Substitutions in a nanobody against a DUF4878 protein

The nanobody covers a methionine-rich helical surface, with adjoining strands and loops, on a DUF4878 domain-containing protein from Pseudomonadota. All structures and outcomes here are computed, and none is measured.

Target: MLLTVLAGCQKQEAPDALYERYYQKSASGIATLEEEAHFYSARKRADVEQKIPAMMKMMGKTRDDVARVYLDMSQTLARCKKIELAGQSVSGNVAELTYRQTDVCGSTSTSPESQKVRLVNEGGWKIDHVEISL

Starting nanobody: EVQLVESGGGTVQPGGSLRLSCEVSGTNIRIFVMGWDRQAPGKQRELVATIINRDSTHYADSVKGRFAISRDKDKNTVYLEMNNLKPEDTAVYYCDVVYLDRRRDDFFFSWGQGTQVTVSS

Predicted complex (target, then binder):
């Protein structure tokens, strides 16, 4: 009873569930930058938006064309990884996840990699930062 | 983390040809876009050519039909074949790249120090 009541009061998607749903959607192909941005913290959204004008200039392309390239890169990243949750901690509005990952796209590396994911709670868990260690 | 090494610049007479090369190196990266910009004295830096992935190309109107961008199939090297060169092509040419950093799980961009191309009689 008590655990069921606590689960009912905690209806937000868990941090690992959010990250893994993002991973699945990225691998299948997110349609727009706006759709992808819903997964991101305000800080990460700003970081992505800061890069777009520079890419437009470097490529001689419109924002829509650059968005397509960015989303293709995101899809490639997701498809080229296989991840398994290895740990998590939640403290207030910050969650830190550790995943084991392997590259499944043409890399010769067979060594496991460690992925550290930071999420922040901004009306739901949002992806803030990812760092991969070897 | 990423290093870009440009080469192939120099002085040539009008109507001449040059081939620029740029070798991109770094650990744990995957290159998605490579390209060339140029900057003439007193002018803004301008796009010359880009190659997205391995074969989707784009050229500035001023160089179409004269310049060709290509990328090595097995290496992170981009080339710019410049033919029928004109005095207006005199500039510093910069190699640039958009890459995925596998450690940051994100994309970044970088550019080189440039190589001088001078077209004069």
């Amino acid at each position: 009873m008590l655990l069921t009541v606590l689960a009912g009061c905690q209806k937000q998607e868990a941090p690992d569930a959010l990250y893994e749903r993002y991973y699945q959607k990225s691998a299948s192909g997110i349609a727009t930058l706006e759709e992808e941005a819903h997964f991101y913290s305000a800080r990460k959204r700003a970081d992505v938006e800061q890069k777009i004008p520079a890419m437009m200039k470097m490529m001689g392309k419109t924002r829509d064309d650059v968005a397509r390239v960015y989303l293709d890169m995101s899809q490639t990243l997701a498809r080229c990884k296989k991840i398994e949750l290895a740990g998590q901690s939640v403290s207030g509005n910050v969650a830190e996840l550790t995943y084991r990952q392997t590259d499944v796209c043409g890399s010769t590396s067979t060594s496991p990699e460690s992925q550290k994911v930071r999420l922040v709670n901004e009306g739901g868990w949002k992806i803030d930062h990812v760092e991969i260690s070897l | 983390e990423v290093q870009l090494v440009e080469s192939g610049g120099g002085t040539v007479q009008p109507g001449g040809s040059l081939r620029l090369s740029c070798e991109v190196s770094g650990t744990n990266i995957r290159i998605f876009v490579m390209g060339w910009d140029r900057q003439a004295p007193g002018k803004q830096r301008e796009l010359v050519a880009t190659i997205i992935n391995r074969d989707s190309t784009h050229y500035a109107d001023s160089v179409k039909g004269r310049f060709a961008i290509s990328r090595d199939k097995d290496k992170n090297t981009v080339y710019l074949e410049m033919n029928n060169l004109k005095p207006e092509d005199t500039a510093v040419y910069y190699c640039d790249v958009v890459y995925l950093d596998r450690r940051r799980d994100d994309f970044f961009f970088s550019w080189g120090q440039g190589t001088q191309v001078t077209v004069s009689s």

Numbering is sequential along each chain, not by an antibody scheme. Substituted positions always belong to the binder. Each trial modifies the baseline, the best design so far.

1. The substitutions are I to L at position 52, V to L at 97, L to A at 100 and F to L at 107. I52 touches target M59 and V69, V97 grazes M58, and L100 meets L77. F107 lies against target K51, Y70 and M73, and its backbone hydrogen-bonds to K51. Predicted affinity falls. The binder shifts, and A100 touches target M73 instead of L77. Smaller side chains at 100 and 107 may fill the surface less well.

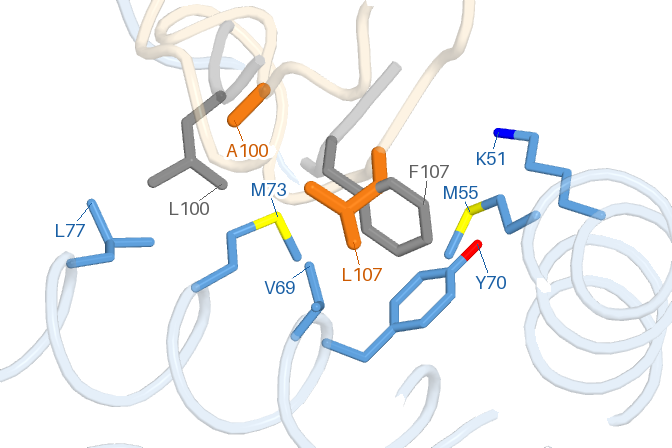
Positions 107 (F to L) and 100 (L to A) near target Y70, M73 and L77, with old side chains gray, new ones orange and target residues blue. These views use one predicted model apiece and draw its polar contacts as dashes; some don't hold up in repeat predictions, and the text doesn't count them.

2. This trial combines F to Y at position 32, H to K at 58, D to Q at 106 and F to L at 107. F32 rests on target M73 and T76, H58 touches K61, D106 forms a salt bridge with K51, and F107 covers Y70 and M73. The modelled interface deteriorates sharply. No reliable binding arrangement emerges, leaving the cause unresolved.

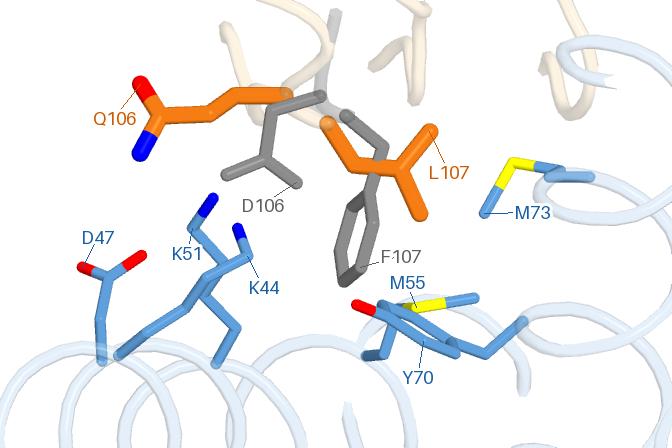
Positions 107 (F to L) and 106 (D to Q), overlaid on the baseline near target K51, Y70 and M73.

3. Next come R to S at position 54, L to Y at 100, R to K at 102 and D to N at 105. R54 has no stable partner, and L100 touches target L77. R102 pairs with target D103 and E113, and D105 with K81. Computed binding holds about level. Y100 gains a hydrogen bond to target K81, while N105 loses the salt bridge there and K102 keeps E113 but not D103. Gains and losses may cancel.

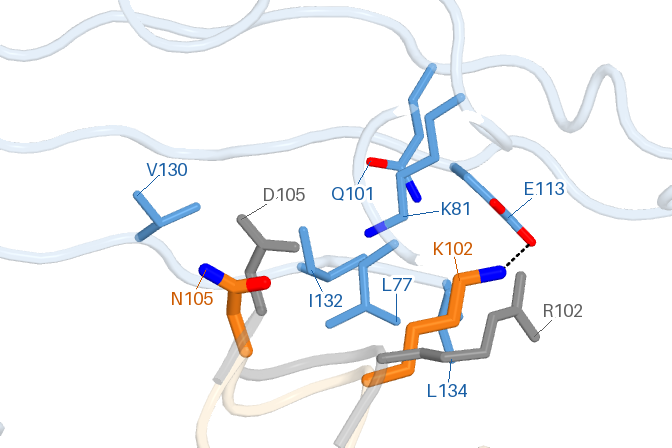
Positions 102 (R to K) and 105 (D to N) near target K81, E113 and I132.

4. R to K at position 104 accompanies F to N at 107. R104 only brushes target V130, whereas F107 lies against K51, Y70 and M73. The predicted effect is strongly negative. K104 gains a backbone hydrogen bond to target K81, but N107 retains only M73, and the salt bridges of binder R102 to E113 and D105 to K81 disappear. Asparagine probably suits this hydrophobic patch poorly, though its effect is not isolated.

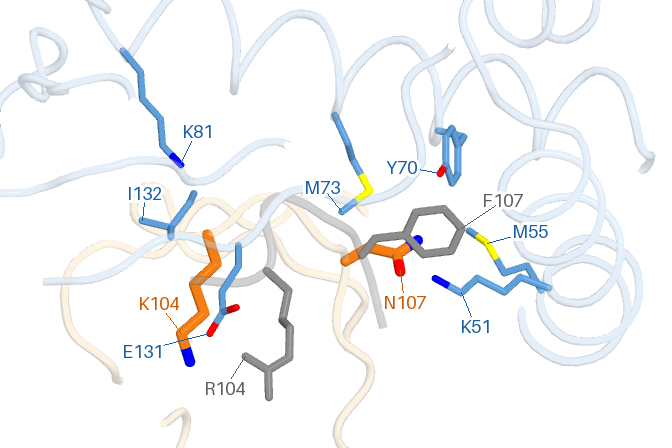
Positions 107 (F to N) and 104 (R to K) near target Y70, M73 and K81.

5. The sole substitution is D to N at position 106, in CDR3. The aspartate pairs with target K51 but also sits near the like-charged D47. Computed binding goes down steeply, and the binder can no longer be placed with confidence. Asparagine is similar in size but neutral, so attraction to K51 appears to outweigh any repulsion from D47.

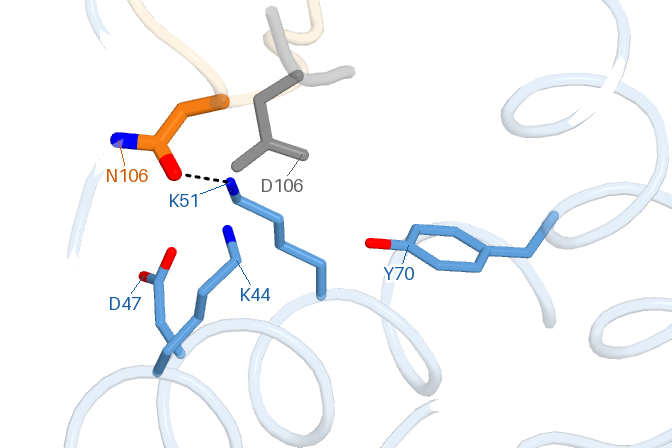
Position 106 (D to N) near target D47 and K51.

6. V to I at position 33 enlarges a CDR1 side chain that touches target M59. Predicted affinity is essentially unchanged. I33 still meets M59, so the extra methyl group seems to add little by itself.

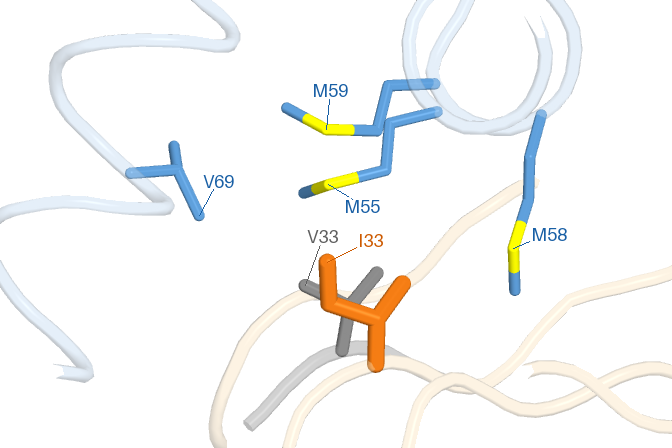
Position 33 (V to I) near target M55, M58 and M59.

7. V to I at position 33 returns, now with F to I at 109. V33 contacts target M59, and F109 spans K51, A54 and M58. The modelled interface improves, and both substitutions enter the baseline. I109 touches only target A54, while I33 moves to M58. Since I33 alone is neutral, the gain points to I109 or the pair. Removing the ring may let the binder settle differently around target M58.

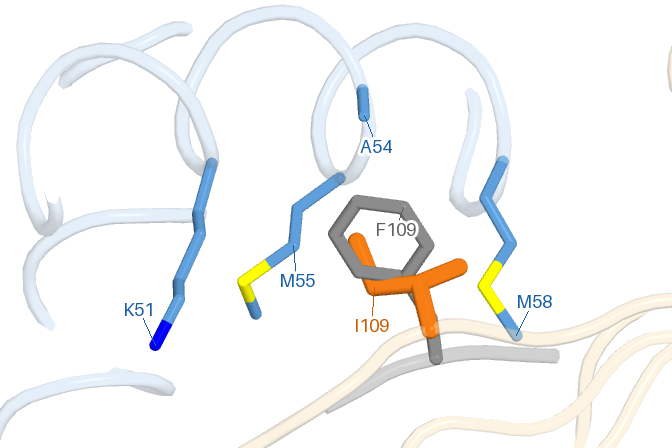
Position 109 (F to I) near target K51, A54 and M58.

8. The substitutions are N to T at position 28, I to Q at 52, R to V at 103 and D to L at 106. N28 touches target L134, I52 grazes M59 and V69, R103 shares a backbone hydrogen bond with I132, and D106 pairs with K51. Predicted affinity falls sharply, with no dependable placement of the binder. Given trial 5, losing the charge at 106 could suffice, although the others may contribute.

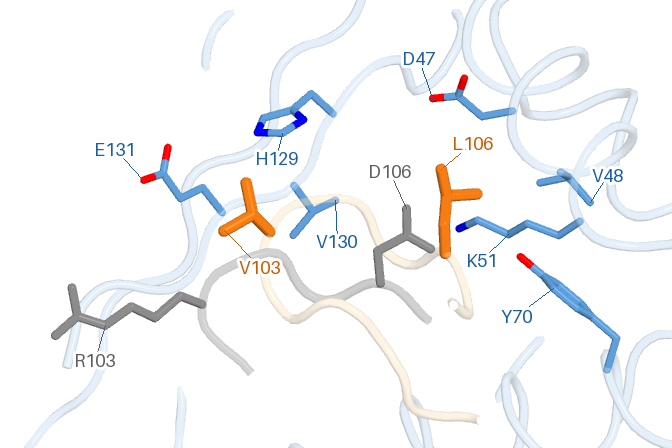
Positions 103 (R to V) and 106 (D to L), overlaid on the baseline near target K51, V130 and E131.

9. L to Y at position 100 is tested alone, replacing a CDR3 leucine that rests on target L77. Computed binding goes up, and Y100 is carried forward. Its ring keeps L77 while its hydroxyl can hydrogen-bond to target K81. Binder F32 also reaches L77, and I33 reaches M73. Tyrosine seems suited to this boundary between nonpolar and charged surface. In trial 3, the accompanying substitutions or the different baseline may have masked the benefit.

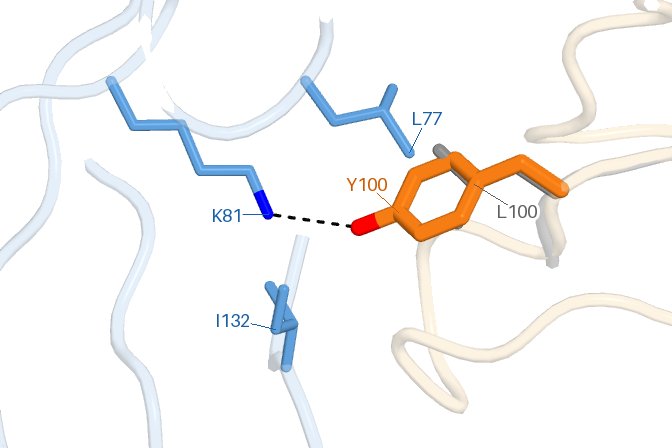
Position 100 (L to Y) near target L77, K81 and I132.

10. This trial makes I to N at position 33, D to N at 96, V to T at 98 and F to I at 107. I33, D96 and V98 all touch target M58, I33 also meets M73, and F107 covers Y70, M73 and L77. The predicted effect is large and negative. N33 shifts to target M59, T98 makes only glancing contact, and both I107 and binder F32 lose L77. Polar groups among methionines and the missing ring are both plausible causes.

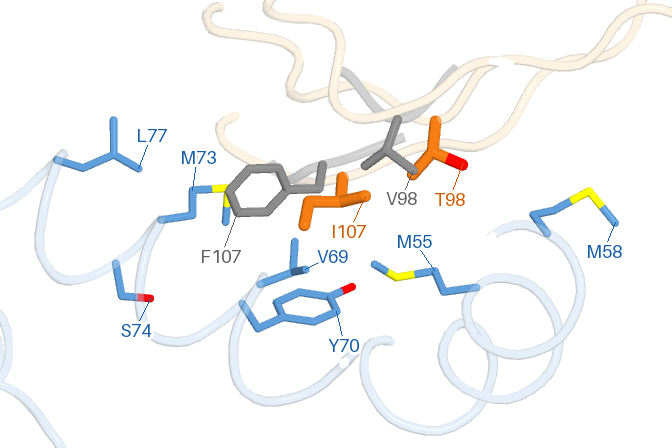
Positions 107 (F to I) and 98 (V to T) near target M58, Y70 and M73.

11. F to Q at position 107 replaces the ring lying against target Y70, M73 and L77. The modelled interface deteriorates markedly. Q107 preserves the backbone hydrogen bond to target K51 but, of that patch, touches only Y70. This isolated substitution suggests that the backbone bond cannot compensate for lost hydrophobic packing.

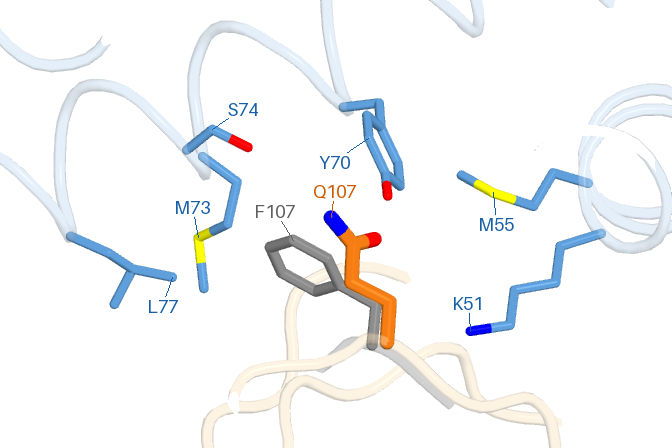
Position 107 (F to Q) near target K51, Y70, M73 and L77.

12. Here I to L at position 52 joins H to D at 58, D to E at 101 and R to K at 102. I52 and H58 lightly touch the region around target M59, and D101 has no stable partner. R102 pairs with target E113 and touches L134. Predicted affinity rises, and all four substitutions join the baseline. D58 forms a salt bridge with target K61, and K102 adds I132 to the arginine's partners. L52 and E101 make little or no contact. The new charge pair is a plausible reason, but no substitution is isolated.

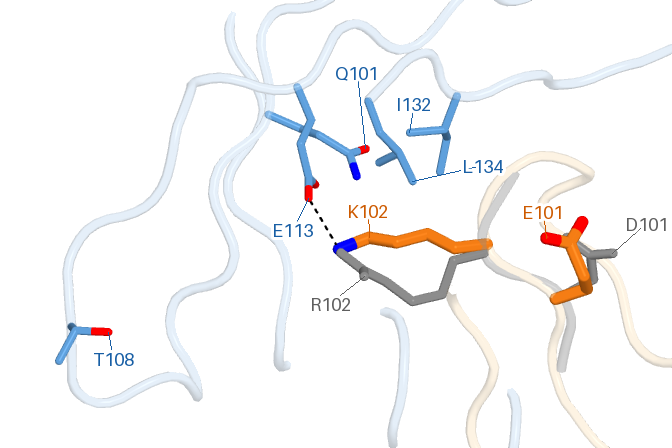
Positions 102 (R to K) and 101 (D to E) near target E113, I132 and L134.

13. The substitutions are F to Y at position 32, R to I at 103, D to Y at 105 and F to I at 107. F32 and F107 share target M73 and L77, R103 contacts I132 and L134, and D105 pairs with K81. Computed binding goes down a long way. Y32 moves to target V69, and I103 keeps its backbone bond to I132 but loses L134. Y105 gives up the salt bridge and reaches target M73 and L77, while I107 leaves L77. The rearranged side chains apparently fit less well as a group.

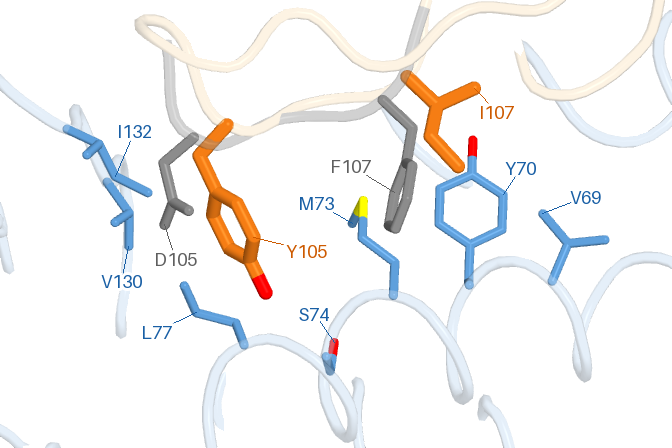
Positions 107 (F to I) and 105 (D to Y) near target M73, L77 and I132.

14. Y to M at position 100 replaces the residue that touches target L77 and hydrogen-bonds to K81. The predicted effect is strongly negative. M100 keeps L77 but loses the hydrogen bond, and binder K102 loses target E113, I132 and L134. As with leucine, nonpolar contact alone seems insufficient; tyrosine may also steady the neighboring loop.

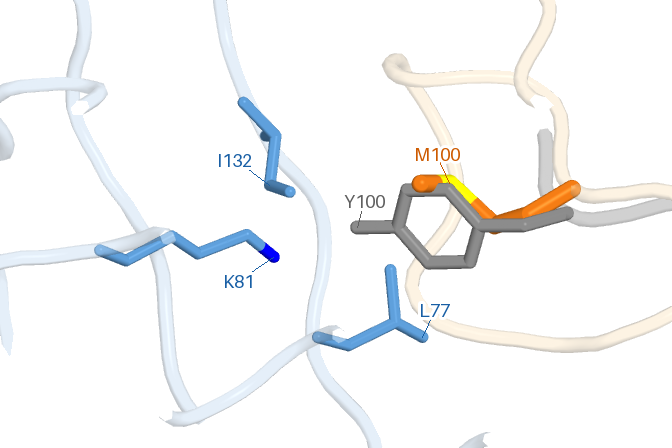
Position 100 (Y to M) near target L77, K81 and I132.

15. This trial combines N to G at position 28, N to E at 53, R to S at 54 and F to Y at 108. Only N28 has a stable partner, target L134. Computed binding scarcely moves, and the baseline stands. G28 loses that contact and E53 grazes target T76, suggesting that these positions are peripheral.

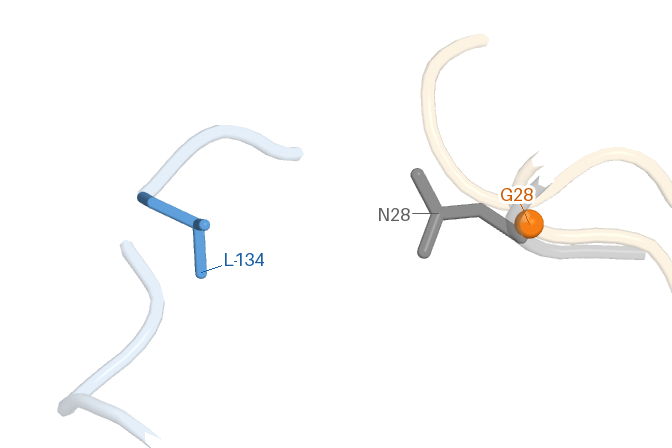
Position 28 (N to G) near target L134.

The best design is that of trial 12, with predicted binding far better than at the start and a confidently modelled interface. It carries I33, L52, D58, Y100, E101, K102 and I109.

Final nanobody: EVQLVESGGGTVQPGGSLRLSCEVSGTNIRIFIMGWDRQAPGKQRELVATILNRDSTDYADSVKGRFAISRDKDKNTVYLEMNNLKPEDTAVYYCDVVYYEKRRDDFFISWGQGTQVTVSS

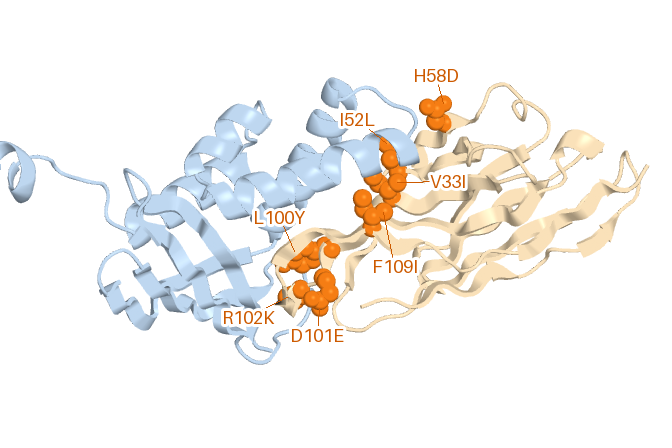
The final complex, with the target pale blue, the binder pale orange and side chains that differ from the start as orange spheres.

For this target, the predictions favor hydrophobic packing on the helices, bordered by complementary charges. The clearest preferences are F107 against target Y70, M73 and L77, Y100 bridging target L77 and K81, and the negative charge of D106 beside target K51.

Support is less direct for the rest. Nonpolar F32, I33 and V98 cover the surface around target M58 and M73, and I109 is favored over phenylalanine when paired with I33. Acidic D58 and D105 meet target K61 and K81, basic K102 meets target E113, and the backbone at 103 bonds to target I132.

The predictions argue against neutralizing position 106, replacing Y100 with leucine or methionine, and putting a polar side chain at 107. Every variant lacking the ring at 107 fares worse, though only glutamine is tested alone.